Interviewer: What is the target, and where does the binder sit?

Designer: It is a putative xylosidase from Streptomyces azureus, possibly just one domain of it. The site is mostly beta strands, and a 73-residue minibinder pairs its own strands with them. All the structures and binding effects here are computed, and none is measured.

Interviewer: The target sequence is MPEGVIVDHALSETGEPSGLFTRVGGDQWEADFVVDPGEGAFTALRLDGGHCYRLHVAVSEVTAVARIGQVRSVLGSRPLPDSPITLRVRSTEPTWHGPDDIELGIGYGAGTDVLARLDGRYLSTEVAGGFTGRLVGMWTDSREVLVRRVRFAERRV

The starting binder is EWREYTLDLSDEELAEYLRAGNVVAIAFDGDDGEPHYFPKDPDLSREENIARAARAFADPPVFFLYGPRRVRA

Here is the predicted structure of the unmutated complex.
């Protein structure tokens, strides 16, 4: 029986990393990626390669990182939990002038160990442009990641 | 109201489609929750395949699987 899908670091014909992802257009949604990660695996909300908020897996830790053009900031980290882990990206209603707030964390059932919360405005098409809009997904830049399950929840009007 | 979708990547039907190398997207039918697999058009770019699949499934979420992929079994 299959255990899940392997996402690896092979590049597409356009130079993009292989991945498992969905488009998101509004606020008030949540995505969980239940994974057995290798070093270099990451989940992210991304507009393009230079505009993303990611949870990056290293040898012994998970690190929340924001990239906004030439600016890169490490926002927090946690020891890497035992596999499988739930990497969670959440969009909530904004607390300020942006379109949403973005929360990056490790899921434990209904609860979240939040590593970072950021204004979502820096991941807008106005800032970076883009063909596909914002994507939330699972990628890797070195070792393979086994993705066992994806959960996506959204508020509908 | 909140709606929730779960993609079980250990599903054997999904594994068959992935072994054939043809899936670019997975959409959920909002009425019954069954996944629908959207084939890759090999003559189109990644962006064109994503746009085509996204237009076909405006309402439920569409998950894209792109690039070389393998199923662990």
């Amino acid at each position: 029986m299959p255990e899940g899908v392997i996402v690896d670091h092979a590049l597409s014909e356009t130079g993009e990393p292989s991945g498992l992802f969905t488009r998101v257009g509004g606020d008030q949604w949540e995505a969980d990626f239940v994974v057995d990660p290798g070093e270099g695996a990451f989940t992210a909300l991304r507009l393009d390669g230079g505009h993303c908020y990611r949870l990056h897996v290293a040898v012994s830790e998970v690190t929340a990182v924001a990239r906004i053009g030439q600016v890169r900031s490490v926002l927090g980290s946690r020891p890497l939990p035992d596999s499988p882990i739930t990497l969670r990206v959440r969009s909530t209603e904004p607390t300020w002038h942006g379109p949403d707030d973005i929360e990056l964390g490790i899921g434990y059932g209904a609860g979240t160990d939040v590593l970072a919360r950021l204004d979502g405005r820096y991941l807008s098409t106005e800032v970076a442009g883009g063909f596909t809009g914002r994507l939330v997904g699972m990628w890797t830049d070195s070792r393979e990641v086994l993705v066992r399950r994806v959960r996506f929840a959204e508020r509908r009007v | 109201e909140w709606r929730e979708y779960t993609l079980d990547l250990s599903d054997e039907e999904l594994a068959e489609y992935l072994r054939a190398g043809n899936v670019v997207a997975i959409a959920f039918d909002g009425d019954d929750g069954e996944p629908h697999y959207f084939p890759k058009d090999p003559d189109l770019s990644r962006e064109e395949n994503i746009a085509r699949a996204a237009r076909a499934f405006a309402d439920p979420p569409v998950f894209f699987l792109y690039g070389p992929r393998r199923v662990r079994a």

Each step makes substitutions in the baseline, the best binder so far. What does E1D do?

Designer: Predicted binding is essentially unchanged, so the baseline stays. This residue opens the binder's first strand and hydrogen-bonds to target R156 through the backbone. Aspartate keeps that bond and also rests against R156, to no evident benefit.

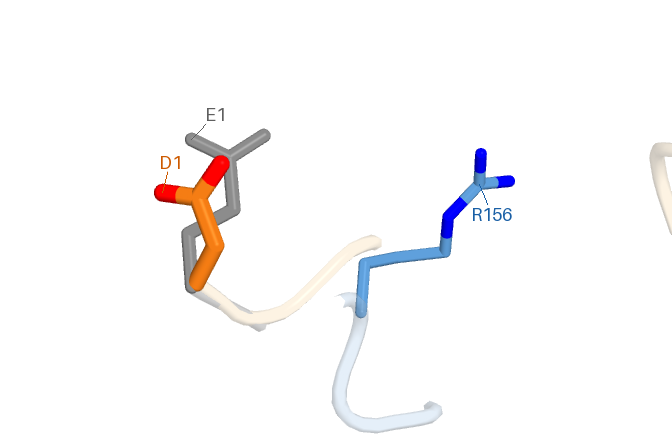
E1D beside target R156, with the old side chain gray, the new one orange and target residues blue. In every panel, a dashed line is a polar contact in that particular model; a bond that most other predictions lack is treated as absent in the text.

Interviewer: What about E4P+F63V+R69A?

Designer: Predicted binding is far weaker, and the set is dropped. In the baseline, E4 on the first strand forms a salt bridge with target R151, F63 on the fourth lies against target T22, V150 and F152, and loop residue R69 grazes target I6. The variant has no reliable placement, so its contacts are unknown. Proline may disrupt the strand and valine may leave a gap, but neither can be singled out.

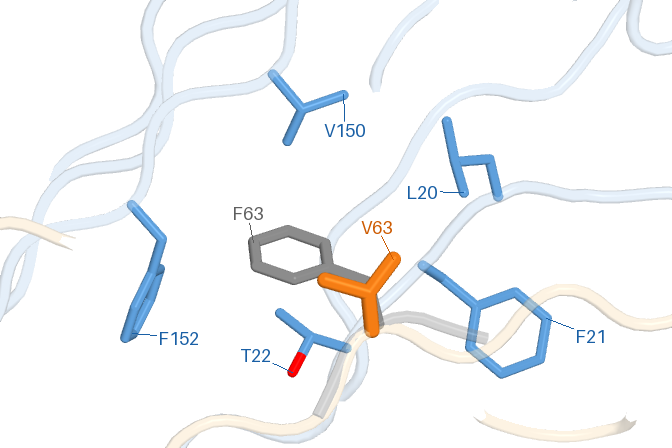
F63V with target L20, F21, T22, V150 and F152.

Interviewer: And Y5L+R46L+E47N?

Designer: That is predicted to be damaging and is not kept. On the first strand, leucine preserves Y5's backbone bond to target F152 but loses the side-chain contact. In the second helix, previously only grazing the target, L46 reaches target E16 and N47 reaches target T132. Losing the aromatic pairing may outweigh those gains.

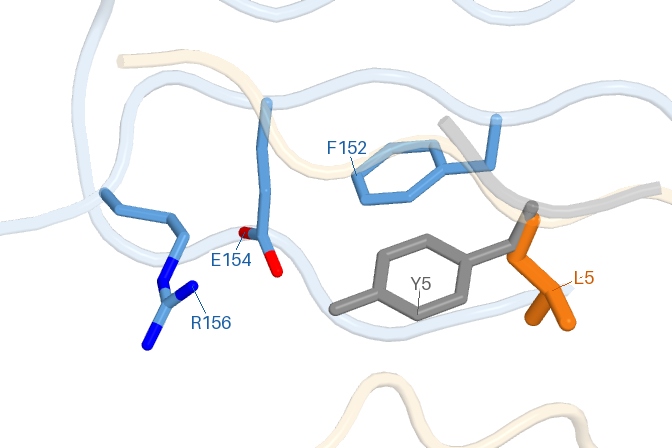
Y5L with target F152, E154 and R156.

Interviewer: How does L9Y+E12L+L65Y fare?

Designer: Predicted affinity falls, so the baseline holds. In the loop after the first strand, Y9 keeps leucine's contacts with target G4, V5, V147 and R148 and adds V150. L12, in the first helix, still touches target P2, while Y65, on the fourth strand, adds target V5 to L20. These broader contacts don't explain the decline.

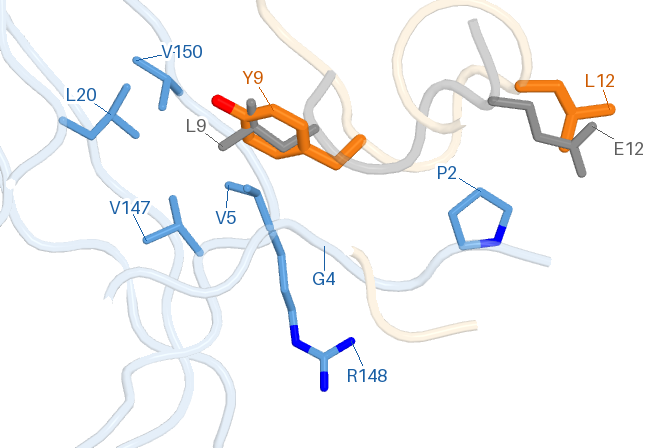
L9Y and E12L among target P2, G4, V5, V147, R148 and V150.

Interviewer: What happens with R46K+I50M+P61R?

Designer: Predicted binding is stronger, and this becomes the baseline. Loop residue P61 only leaned on target F152. Arginine keeps that contact, hydrogen-bonds to target T22 and the R23 backbone, and forms a salt bridge with target E154, though it nears the positive R156. In the second helix, glancing contacts become firmer, K46 with target E16 and M50 with target F21. Binder Y5 also gains a hydrogen bond to target E154. Arginine's reach and charge seem well suited, but the credit belongs to the whole set.

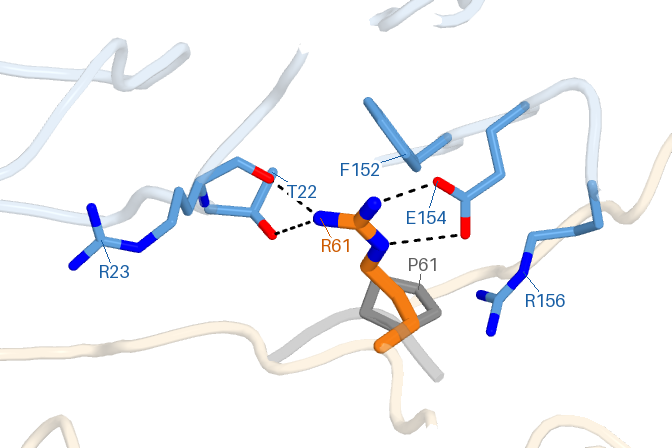
P61R with target T22, R23, F152, E154 and R156.

Interviewer: What does P68V do?

Designer: Predicted affinity rises, and V68 is carried forward. Proline, in the loop after the fourth strand, only brushed target I6 and S18, whereas valine settles against the hydrophobic target V5. Binder G67 gains a backbone bond with target D8, and binder R69 a salt bridge with target E144. Elsewhere, binder L9 trades target R148 for R149, and binder S10 draws away from target E3. Removing proline's rigid ring plausibly lets the loop fit better.

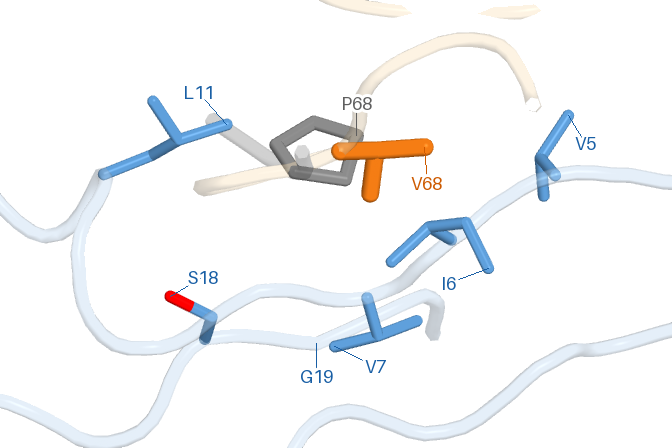
P68V with target V5, I6, V7 and S18.

Interviewer: And S10E?

Designer: It is predicted to be tolerated, without displacing the baseline. This loop serine scarcely meets target P2 and E3. Glutamate hydrogen-bonds to the target G4 backbone but lies against the likewise negative E3, so the effects may cancel.

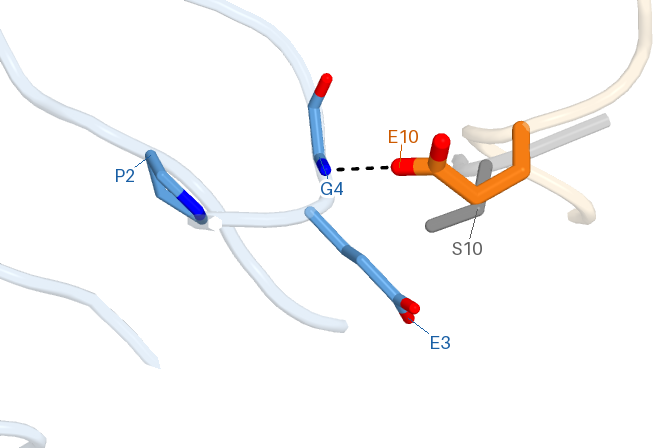
S10E near target P2, E3 and G4.

Interviewer: How about V71L?

Designer: Predicted affinity holds level, and valine stays. Near the binder's C-terminus, it touches target G4, V5 and I6. Leucine gives up V5 and reaches target E3 and L146, apparently an even exchange.

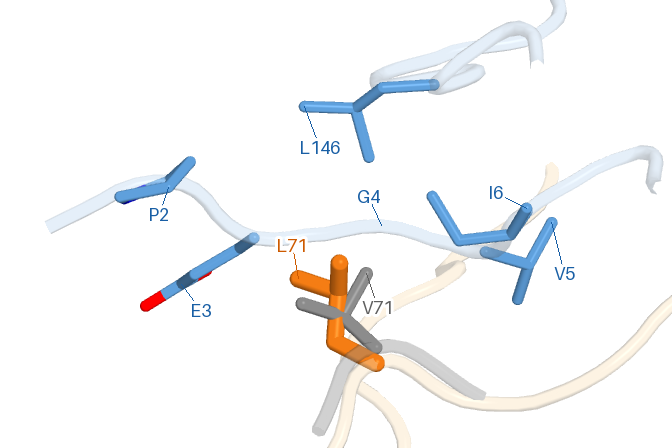
V71L with target E3, G4, V5, I6 and L146.

Interviewer: What comes of E4D+L9I+S10T?

Designer: Predicted affinity falls sharply, and the set is discarded. D4 keeps the salt bridge to target R151 but no longer lies along it. I9 retains target G4 and V5 while losing V147 and R149, and T10 touches target E3. Despite some gains elsewhere, salt bridges from binder K46 to target E16 and binder D59 to target R156 vanish. Branching close to the backbone may fit poorly at position 9, though that is not isolated.

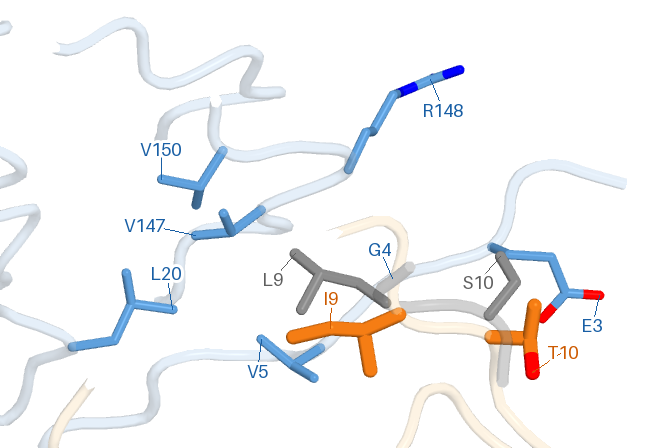
L9I and S10T with target E3, G4, V5 and V147.

Interviewer: And E4D+L7M+R69Q?

Designer: Predicted binding is weaker, so the baseline remains. D4 now hardly reaches target R151, while M7, just past the first strand, reproduces leucine's contacts with target L20 and V150. The clearest loss is at 69. Arginine bonds to the target I6 backbone, lies against I6 and L11, and forms salt bridges with target D8 and E144. The shorter, neutral glutamine makes no lasting contact, which probably contributes.

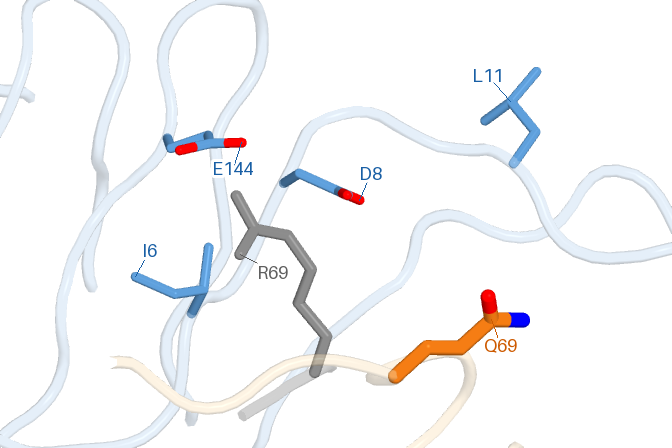
R69Q with target I6, D8, L11 and E144.

Interviewer: What does F63Y do?

Designer: It is predicted to be severely damaging, and phenylalanine stays. Tyrosine still touches target T22 but exchanges F152 for V150. Binder L9 also loses target R149, while binder V71 gains a backbone bond to target G4. Since only a hydroxyl is added, I infer that this largely hydrophobic spot has little room for extra bulk or polarity.

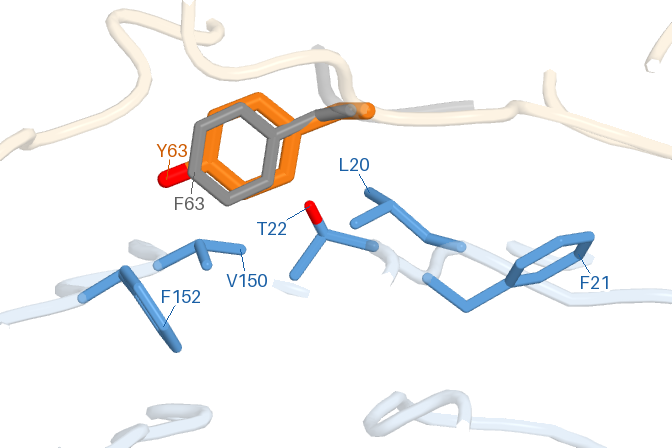
F63Y with target T22, V150 and F152.

Interviewer: What about S10Y+K46R+R69N?

Designer: Predicted affinity drops, and none of it is kept. Y10 gains contacts with target E3, R148 and R149. R46 lies against target E16 and F21 but lacks lysine's salt bridge. Asparagine at 69, like glutamine, loses hold of the target, and binder G67's bond to target D8 goes too. That again suggests the acidic patch suits arginine, although other substitutions accompany both replacements.

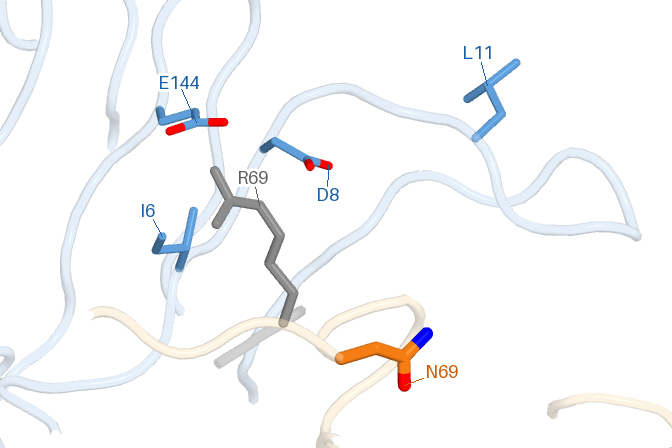
R69N with target I6, D8, L11 and E144.

Interviewer: And S10A?

Designer: Predicted binding is about the same, leaving the baseline in place. Alanine touches target E3, which serine only skimmed. Together with S10E, this suggests the serine hydroxyl contributes little.

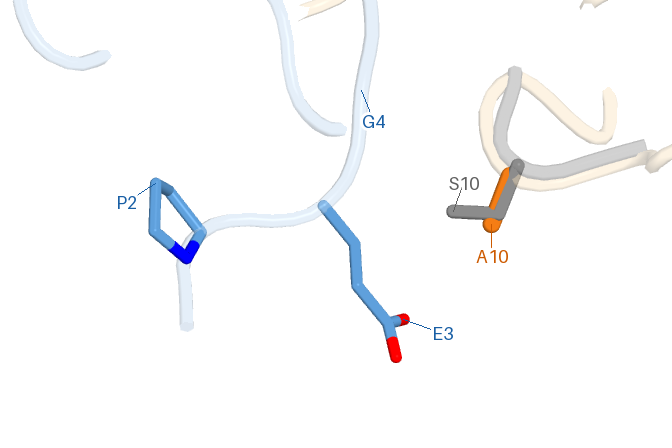
S10A near target P2, E3 and G4.

Interviewer: How does S10N+L14V+F63S fare?

Designer: Predicted binding is much weaker, so it is set aside. N10 touches target E3 and bonds to the G4 backbone, and position 14, in the first helix, stays clear of the target either way. The small, polar S63 loses target F152 and only skims F21 and T22. Binder L7, D59 and R61 each lose a contact as well. Given F63Y, removing the phenylalanine is the likeliest cause.

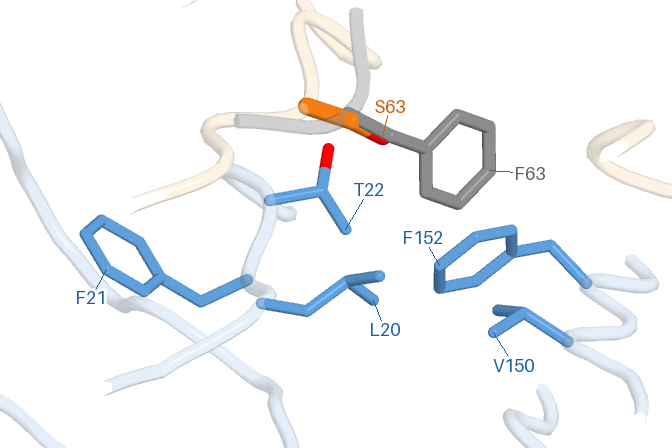
F63S with target F21, T22, V150 and F152.

Interviewer: What happens with L9A+K40R+F64L?

Designer: The combination is predicted to be damaging, and the baseline stands. A9 reaches only target G4, giving up V5, V147 and R149. In a binder loop, R40 loses lysine's salt bridge to target E13. On the fourth strand, L64 keeps phenylalanine's backbone bond and contact with target F21, but binder M50 loses touch with that ring. Any of these losses could matter.

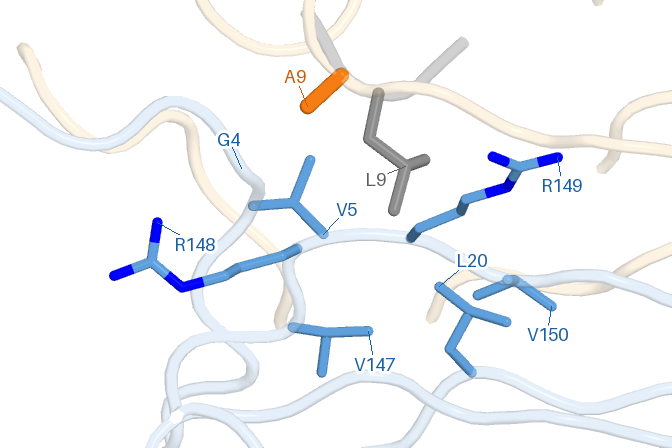
L9A with target G4, V5, V147 and R149.

Interviewer: And R61H?

Designer: Predicted affinity falls, so arginine is retained. Histidine still bonds to target T22 and touches F152, but loses the bond to the R23 backbone and the salt bridge with E154. This lone substitution suggests that arginine's length and positive charge both count.

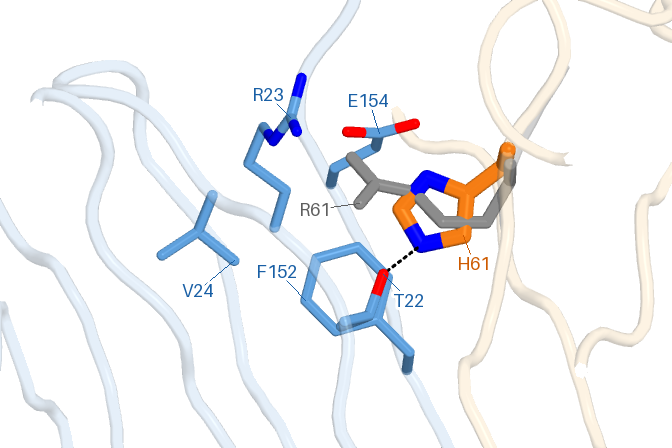
R61H with target T22, R23, F152 and E154.

Interviewer: What does E4R+A54E+Y66F do?

Designer: It is predicted to be advantageous and becomes the baseline. R4 gives up the salt bridge with target R151 and rests on target A153. In the second helix, where alanine had no lasting contact, E54 forms a salt bridge with target R23. On the fourth strand, F66 keeps tyrosine's backbone bond to target G19 and adds contact with target F21. The new charge pair and ring contact may explain the gain, but no substitution is tested alone.

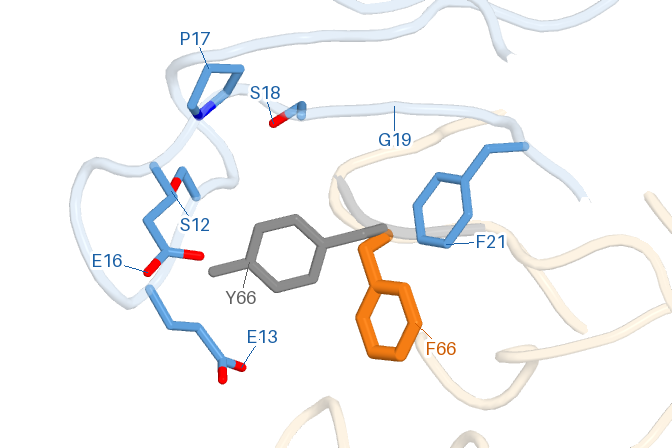
Y66F with target S18, G19 and F21.

Interviewer: Which design is best overall?

Designer: The one carrying E4R+R46K+I50M+A54E+P61R+Y66F+P68V. Its predicted binding is far stronger than the starting binder's, and its modelled interface is confident.

Its sequence is EWRRYTLDLSDEELAEYLRAGNVVAIAFDGDDGEPHYFPKDPDLSKEENMARAERAFADPRVFFLFGVRRVRA

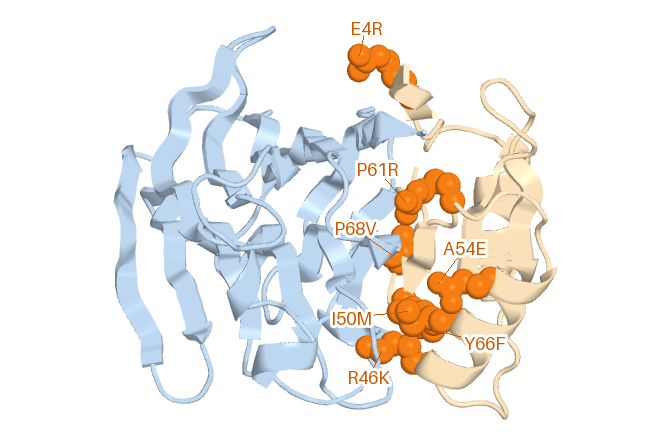
The final complex, with the target pale blue, the binder pale orange and side chains that differ from the start as orange spheres.

Interviewer: So what does this target want from a binder?

Designer: The predictions favor backbone pairing along target V150 to R156 and G19 to T22, reinforced by well-fitted hydrophobic side chains. Binder F63 against target T22 and F152 has the clearest support, and V68 against target V5 helps on its own. Evidence from combined steps favors binder Y5 beside target F152, L9 beside target V5 and V147, and M50 and F66 around target F21.

They also favor long, charged side chains facing opposite charges, above all binder R61 at target E154. Binder R69 at target D8 and E144, K46 at target E16 and E54 at target R23 have less direct support. Binder positions 1, 10 and 71 tolerate the lone substitutions tried, and the salt bridge from position 4 appears dispensable.

The predictions argue against replacing F63, even with tyrosine, and against shortening R61. More tentatively, they discourage neutral amides at 69, replacing L9 and putting proline in the first strand. Extra contacts alone are no guarantee of stronger predicted binding.